Researcher: A proline in a loop of the target, an ATP-binding protein from Hyphomicrobiales, meets a tyrosine and a tryptophan of our nanobody's framework. Both chains are numbered sequentially, without an antibody scheme.

The target is MIFVGGASGTGKTTAIERFVARHPDFIHLRASKILSDRKRPLQNLSFADLEENQLVLRNALLASNLRSKVILDGHATIPVTGGYYNVPVSFFDQLPLSALIFLWADPKILLQRKGAPVDARDVKVIEELQRVELQQMRFVANRRDCPFDTVNAMEEHMLEKLLLKHGEAVRFI

The starting nanobody is QVQLQESGGGLVQPGGSLRLSCAASGSIAGLDSVGWYRQPPGKQREWVATILDTGNIFYADSVKGRFAISRDNAKNTVYLQMNDLKPEDTAVYYCNARLGLSQSWGQGTQVTVSS

Predicted complex (target, then binder):
């Protein structure tokens, strides 16, 4: 299983879908869709919602036959009032991870894609979101002793190379 | 698991048109994606087009501008409109549906483009 993380709005889900269309032996699992299919809230989350969502997501993933080339599309951190919720490392410890890939984008490009004016405050918010996500993903990768790569969202050919490279690895934990 | 049945294949002259249908045994509205693939004679299966649950659509470069994928959620059916057909489009065409770890393939429909 390859975990692909990154801040919201990087185009992560779309880039993975384009890859899986060309490489149908890969499976794209979207954490948000797994939760919404199970009627879990995705916005305005209490701390209890956050913890329940990780439990529901983990149980859904562990109940599945993970013998295929699987790409888990999700986040290692979630914005909350006053800070960030770090997805517990225990969530990742139970998954058959073979690699982590952090997908990032220039905050100015993300703002332009939304049709919004480029505001220095909004740039700093996006920078902080990406920094916190990167930091948690790096921590997980070090704990799991598995490959960790960073990829610019504008370089989809690099994402494809890494997904193909790590799709040959099958790990059981 | 969703079951898929393709129809609408046949023999057509170069420059002609065909409309393929993929009928699903259940709701397509909740699927992650539905797509079309083709296997030319003696070649590997190749991707043609995909429609996502978000409504986003992608095409292979070889069919872009000539083919159009669409869906009718009320009929649980996905379509591939194929225009300006060429001999290179000759293949068995397969429908594919994805939901989580589940992936379903149809049995295929033959498209032959010949004089």
């Amino acid at each position: 299983m390859i975990f692909v993380g990154g801040a919201s709005g990087t185009g992560k889900t779309t880039a993975i879908e384009r890859f899986v269309a060309r490489h149908p032996d890969f499976i794209h699992l979207r954490a948000s869709k797994i939760l919404s299919d199970r009627k879990r809230p995705l916005q305005n989350l209490s701390f209890a919602d956050l913890e329940e969502n990780q439990l529901v997501l983990r149980n859904a993933l562990l109940a599945s036959n993970l013998r295929s080339k699987v790409i888990l599309d999700g986040h290692a951190t979630i914005p909350v009032t006053g800070g960030y919720y770090n997805v517990p490392v225990s969530f990742f410890d139970q998954l058959p991870l073979s690699a982590l890939i952090f997908l990032w984008a220039d905050p100015k490009i993300l703002l332009q894609r939304k049709g919004a004016p480029v505001d220095a405050r909004d740039v700093k918010v996006i920078e902080e979101l990406q920094r916190v996500e990167l930091q948690q993903m790096r921590f997980v990768a070090n704990r799991r002793d598995c490959p960790f790569d960073t990829v610019n969202a504008m370089e989809e050919h690099m994402l494809e190379k890494l997904l193909l490279k790590h799709g040959e690895a099958v790990r059981f934990i | 698991q969703v079951q898929l049945q393709e129809s609408g294949g046949g023999l057509v002259q170069p420059g002609g048109s065909l409309r393929l249908s993929c009928a699903a045994s259940g709701s397509i509205a909740g699927l992650d994606s539905v797509g079309w693939y083709r296997q030319p004679p003696g070649k590997q299966r190749e991707w043609v087009a995909t429609i996502l649950d978000t409504g986003n659509i992608f095409y292979a470069d070889s069919v872009k501008g000539r083919f159009a994928i669409s869906r009718d959620n009320a009929k649980n059916t996905v379509y591939l409109q194929m225009n300006d057909l060429k001999p290179e489009d000759t293949a068995v065409y397969y429908c594919n549906a994805r939901l989580g770890l589940s992936q379903s393939w149809g049995q295929g429909t033959q498209v032959t483009v010949s004089s």

Modeller: That proline is P24. Every structure and outcome here comes from computation, with nothing measured by experiment.

Researcher: The nanobody's S33, in CDR1, grazes target E17. Is predicted binding weaker or stronger with S33H?

Modeller: Much weaker. The variant has no reliable modelled placement on the target. Perhaps an imidazole ring cannot fit where serine does.

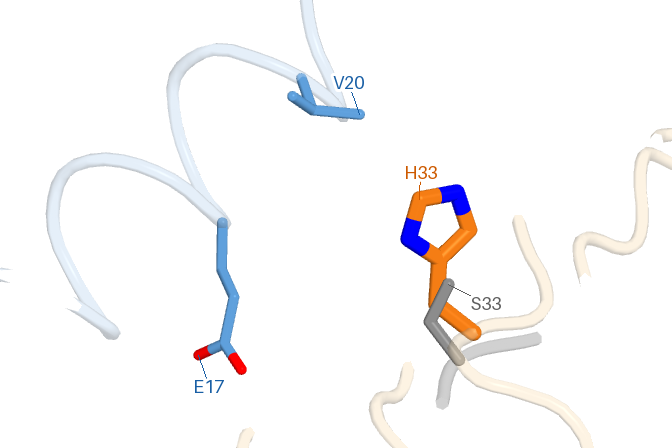
S33H near target E17 and V20, with the old side chain gray, the new one orange and target residues blue. Each close-up shows one of several predicted models, with close polar atoms joined by dashes; some don't hold up in repeat predictions, and the text doesn't count them.

Researcher: Characterise the predicted outcome of D32L/G100W. In CDR1, D32 forms salt bridges with target R30 and K33; in CDR3, G100 skims target I27, H28 and L29.

Modeller: Severely impaired binding. W100 rests against target L29 and I34 and hydrogen-bonds to S64. L32 still touches K33, but the salt bridges disappear, as does the nanobody's G30 backbone hydrogen bond to K33. Losing the charge may outweigh the new contacts, though neither substitution is isolated.

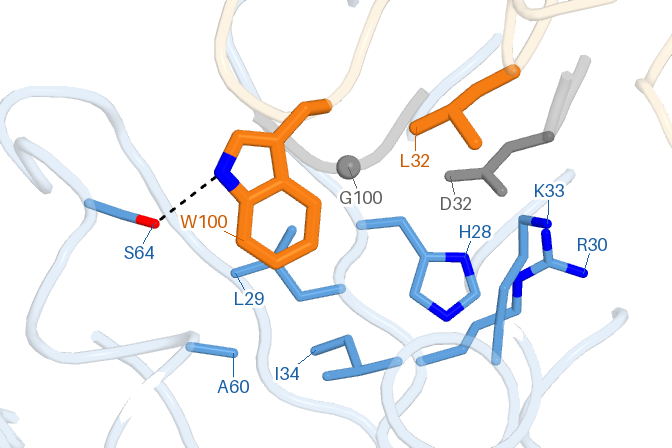
D32L/G100W with target H28, L29, R30, K33, I34 and S64.

Researcher: T50, in CDR2, just reaches target A21. Does T50L lose or gain predicted affinity?

Modeller: It loses a great deal, and no dependable binding position emerges. Leucine may be too long to sit beside that helix.

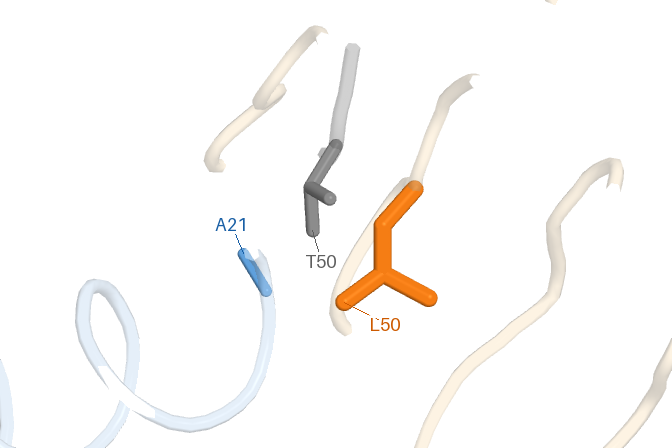
T50L beside target A21.

Researcher: N56, in CDR2, lightly touches target T14. Weaker or stronger with N56S?

Modeller: Stronger in the prediction, so it becomes the working design. S56 makes no consistent target contact, and the nanobody's R98 loses a hydrogen bond to the backbone of P24. The contacts don't explain the gain.

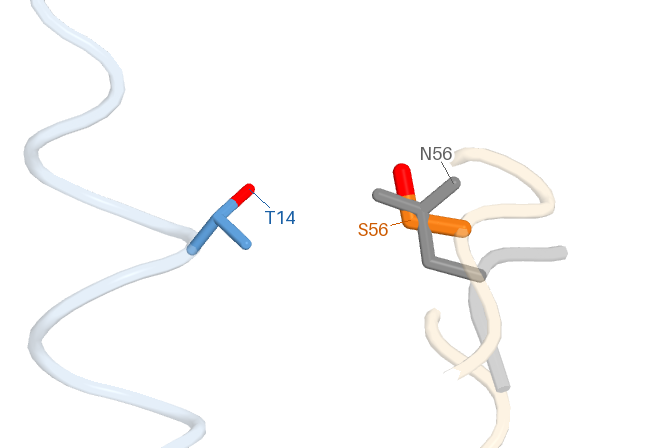
N56S near target T14.

Researcher: Characterise D53G/R98Y. In CDR2, D53 pairs its charge with target R30 and lies against K33; in CDR3, R98 leans on target P24.

Modeller: Predicted binding is badly impaired, and the arrangement of the complex becomes uncertain. Removing the carboxylate or replacing flexible arginine with a rigid ring could each be responsible.

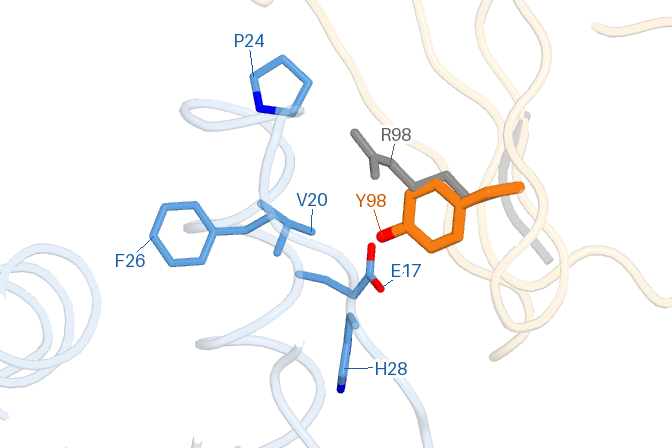
R98Y, laid onto the earlier design's pose, with target E17, V20, P24, F26 and H28.

Researcher: D32 bridges to target R30 and K33. Does D32G lose or gain affinity against the working design?

Modeller: A large loss is predicted, with no trustworthy docked structure. This substitution stands alone, so the aspartate itself appears important, probably because it complements those positive charges. Glycine may also loosen CDR1.

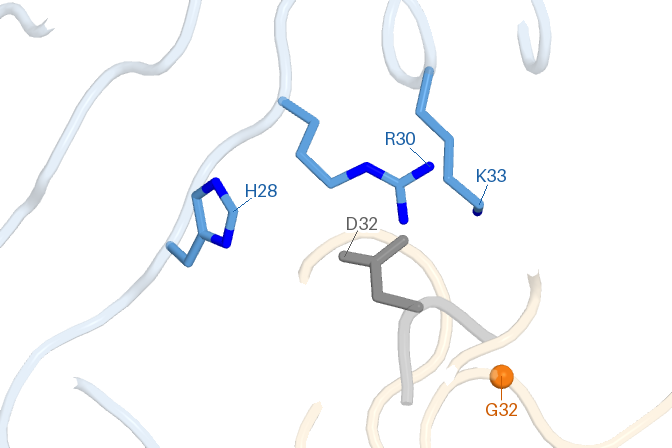
D32G, laid onto the earlier design's pose, with target H28, R30 and K33.

Researcher: L101, in CDR3, nestles against target I27, L29 and S64. Weaker or stronger with L101M?

Modeller: Predicted stronger, and it joins the working design. M101 keeps L29 and S64 and trades I27 for V70. Its longer, unbranched chain probably reaches further into this largely hydrophobic patch.

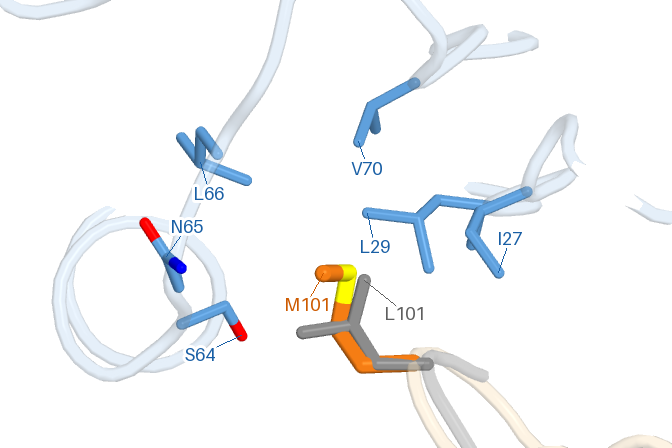
L101M among target I27, L29, S64, L66 and V70.

Researcher: Characterise M101T, given methionine's contacts with target L29, S64 and V70.

Modeller: Impaired binding in the model, so methionine stays. T101 touches I27 and L29 but no longer S64 or V70. Threonine seems too short and polar to fill the patch.

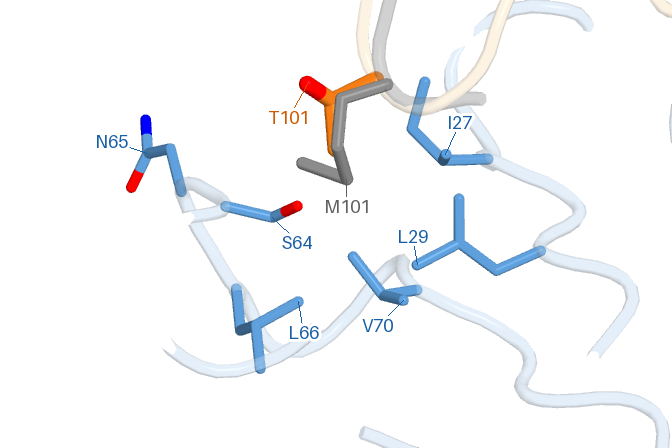
M101T among target I27, L29, S64, L66 and V70.

Researcher: F58, in CDR2, covers target T14, E17 and R18. Does F58T lose or gain predicted affinity?

Modeller: It loses heavily. T58 only brushes R18, and a new contact between the nanobody's T50 and target E17 doesn't compensate. The phenyl ring likely supplies a broad surface for the nonpolar parts of these helical side chains.

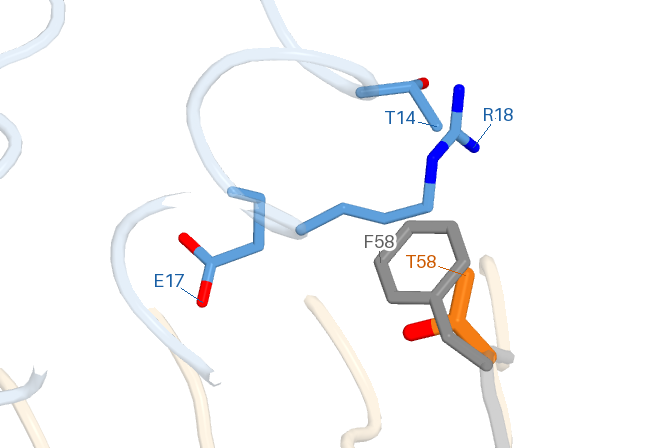
F58T facing target T14, E17 and R18.

Researcher: T54, in CDR2, has marginal contact with target R30. Weaker or stronger with T54D?

Modeller: Neither: predicted binding is about the same, and threonine is kept. D54 forms no lasting target contact. Evidently, placing an acid near an arginine doesn't ensure a salt bridge.

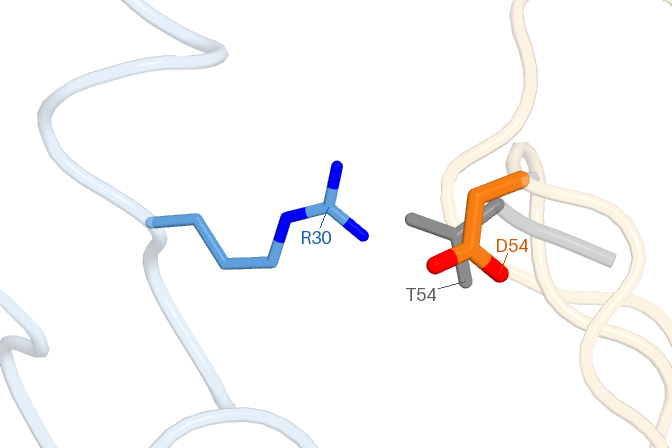
T54D near target R30.

Researcher: Characterise D53S/M101G. D53 engages target R30 and K33, while M101 meets target L29, S64 and V70.

Modeller: Greatly impaired binding is predicted. S53 has no stable partner, and G101 hardly reaches I27 and L29. Target K33 also loses its hydrogen bond with the nanobody's G30 and its salt bridge with D32. Weakening the charged and hydrophobic patches together probably accounts for the drop.

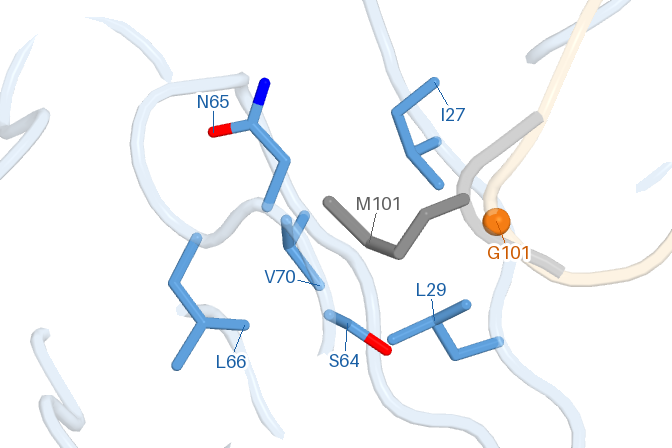
M101G among target I27, L29, S64, L66 and V70.

Researcher: G30, in CDR1, hydrogen-bonds through its backbone to target K33, and D53 pairs with target R30. Does G30A/D53S lose or gain affinity?

Modeller: It loses predicted affinity. A30 merely grazes K33, and S53 again finds no regular contact. Alanine may disfavor the backbone shape needed for that hydrogen bond, and serine lacks the charge, but their effects can't be separated.

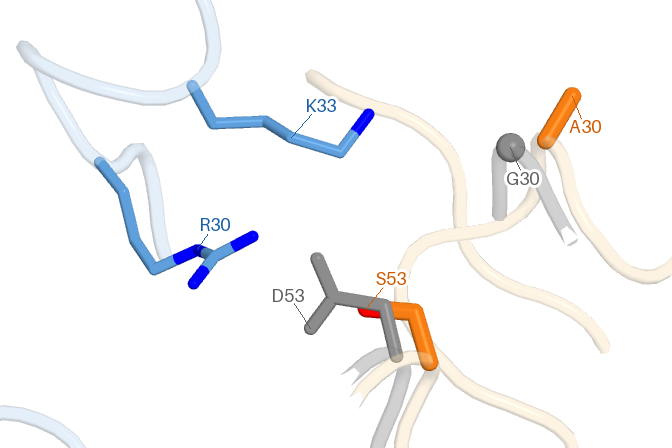
G30A/D53S with target R30 and K33.

Researcher: Weaker or stronger with D53V/F58H? The aspartate contacts target R30 and K33, and the phenylalanine spans target T14, E17 and R18.

Modeller: Far weaker in the prediction, which settles on no convincing complex. Valine cannot form a salt bridge, and histidine is smaller and more polar than phenylalanine. Either or both could matter.

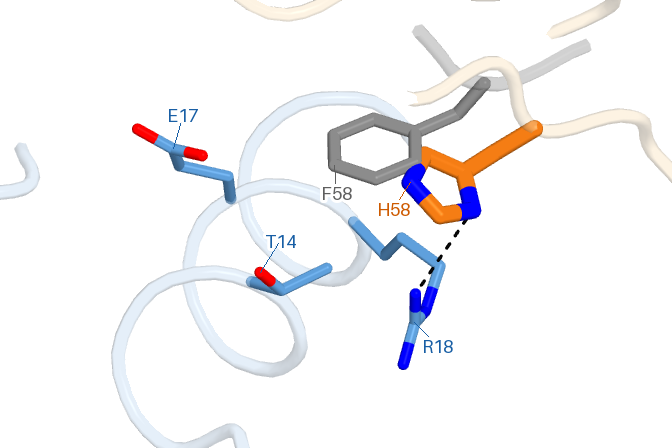
F58H facing target T14, E17 and R18.

Researcher: Characterise L52F/S56N, both in CDR2. L52 rests on target E17, while S56 has no persistent target contact.

Modeller: Improved predicted binding, and both enter the working design. F52 extends across target E17, V20 and A21, and the restored N56 hydrogen-bonds to T14 and E17. The nanobody's T54 now touches and hydrogen-bonds to E17 too, although D53 comes close to that like charge. Since serine previously outperformed asparagine, the ring may reseat the loop so that asparagine finds partners, but no variant tests L52F alone.

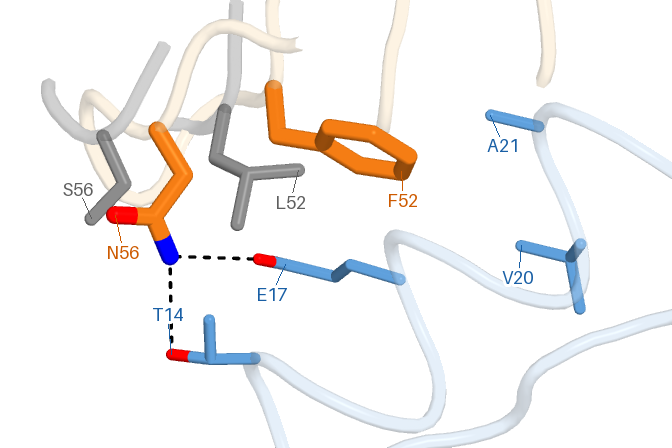
L52F/S56N with target T14, E17, V20 and A21.

Researcher: F58 still lies across target T14, E17 and R18. Does F58W lose or gain predicted affinity?

Modeller: It loses affinity. W58 retains T14 and R18 but not E17. The nanobody also loses F52's contact with A21, N56's hydrogen bond to T14 and R98's contact with V20. The larger indole probably nudges its neighbours off the helix.

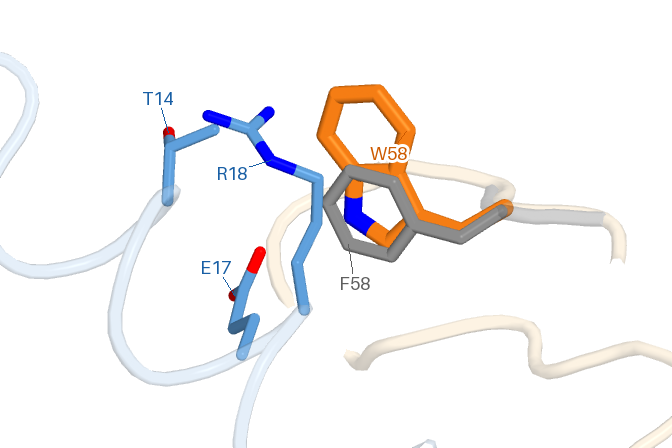
F58W facing target T14, E17 and R18.

Researcher: Which design is best overall?

Modeller: The one carrying L52F/L101M, with position 56 back to asparagine. Its modelled interface is confident, and its predicted binding is far better than the starting nanobody's.

Its sequence is QVQLQESGGGLVQPGGSLRLSCAASGSIAGLDSVGWYRQPPGKQREWVATIFDTGNIFYADSVKGRFAISRDNAKNTVYLQMNDLKPEDTAVYYCNARLGMSQSWGQGTQVTVSS

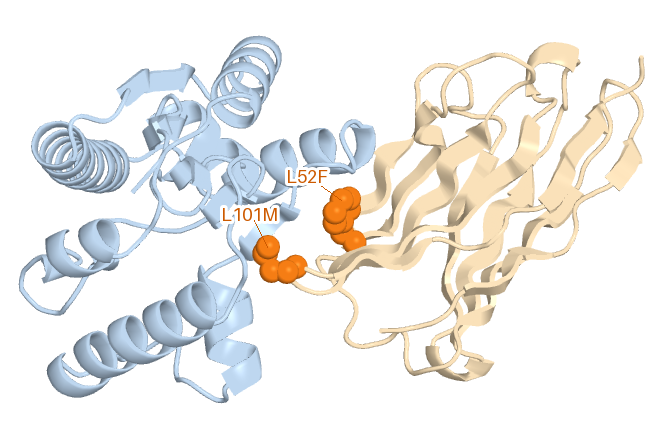
The whole final complex, with the target pale blue, the nanobody pale orange and side chains that differ from the start as orange spheres.

Researcher: What does this target want from a binder?

Modeller: The predictions favor acidic residues facing target R30 and K33, with a glycine backbone nearby: the nanobody's D32, D53 and G30. The evidence is clearest for D32, because the others change only in combination.

Along the target helix from T14 to A21, they favor phenylalanine at nanobody position 58, where both threonine and tryptophan do worse. They also favor F52 together with N56, with T54 adding a hydrogen bond to target E17. Against target L29, S64 and V70, position 101 does best with a long, flexible hydrophobic chain such as methionine.

Around target A21 and P24, the nanobody's Y37, W47, R98, Q103 and W105 supply packing and hydrogen bonds to the target backbone, though none is tested individually.

The predictions argue against adding bulk at nanobody positions 33 and 50, shortening 101, resizing the ring at 58 or removing the acids that face the target's basic patch.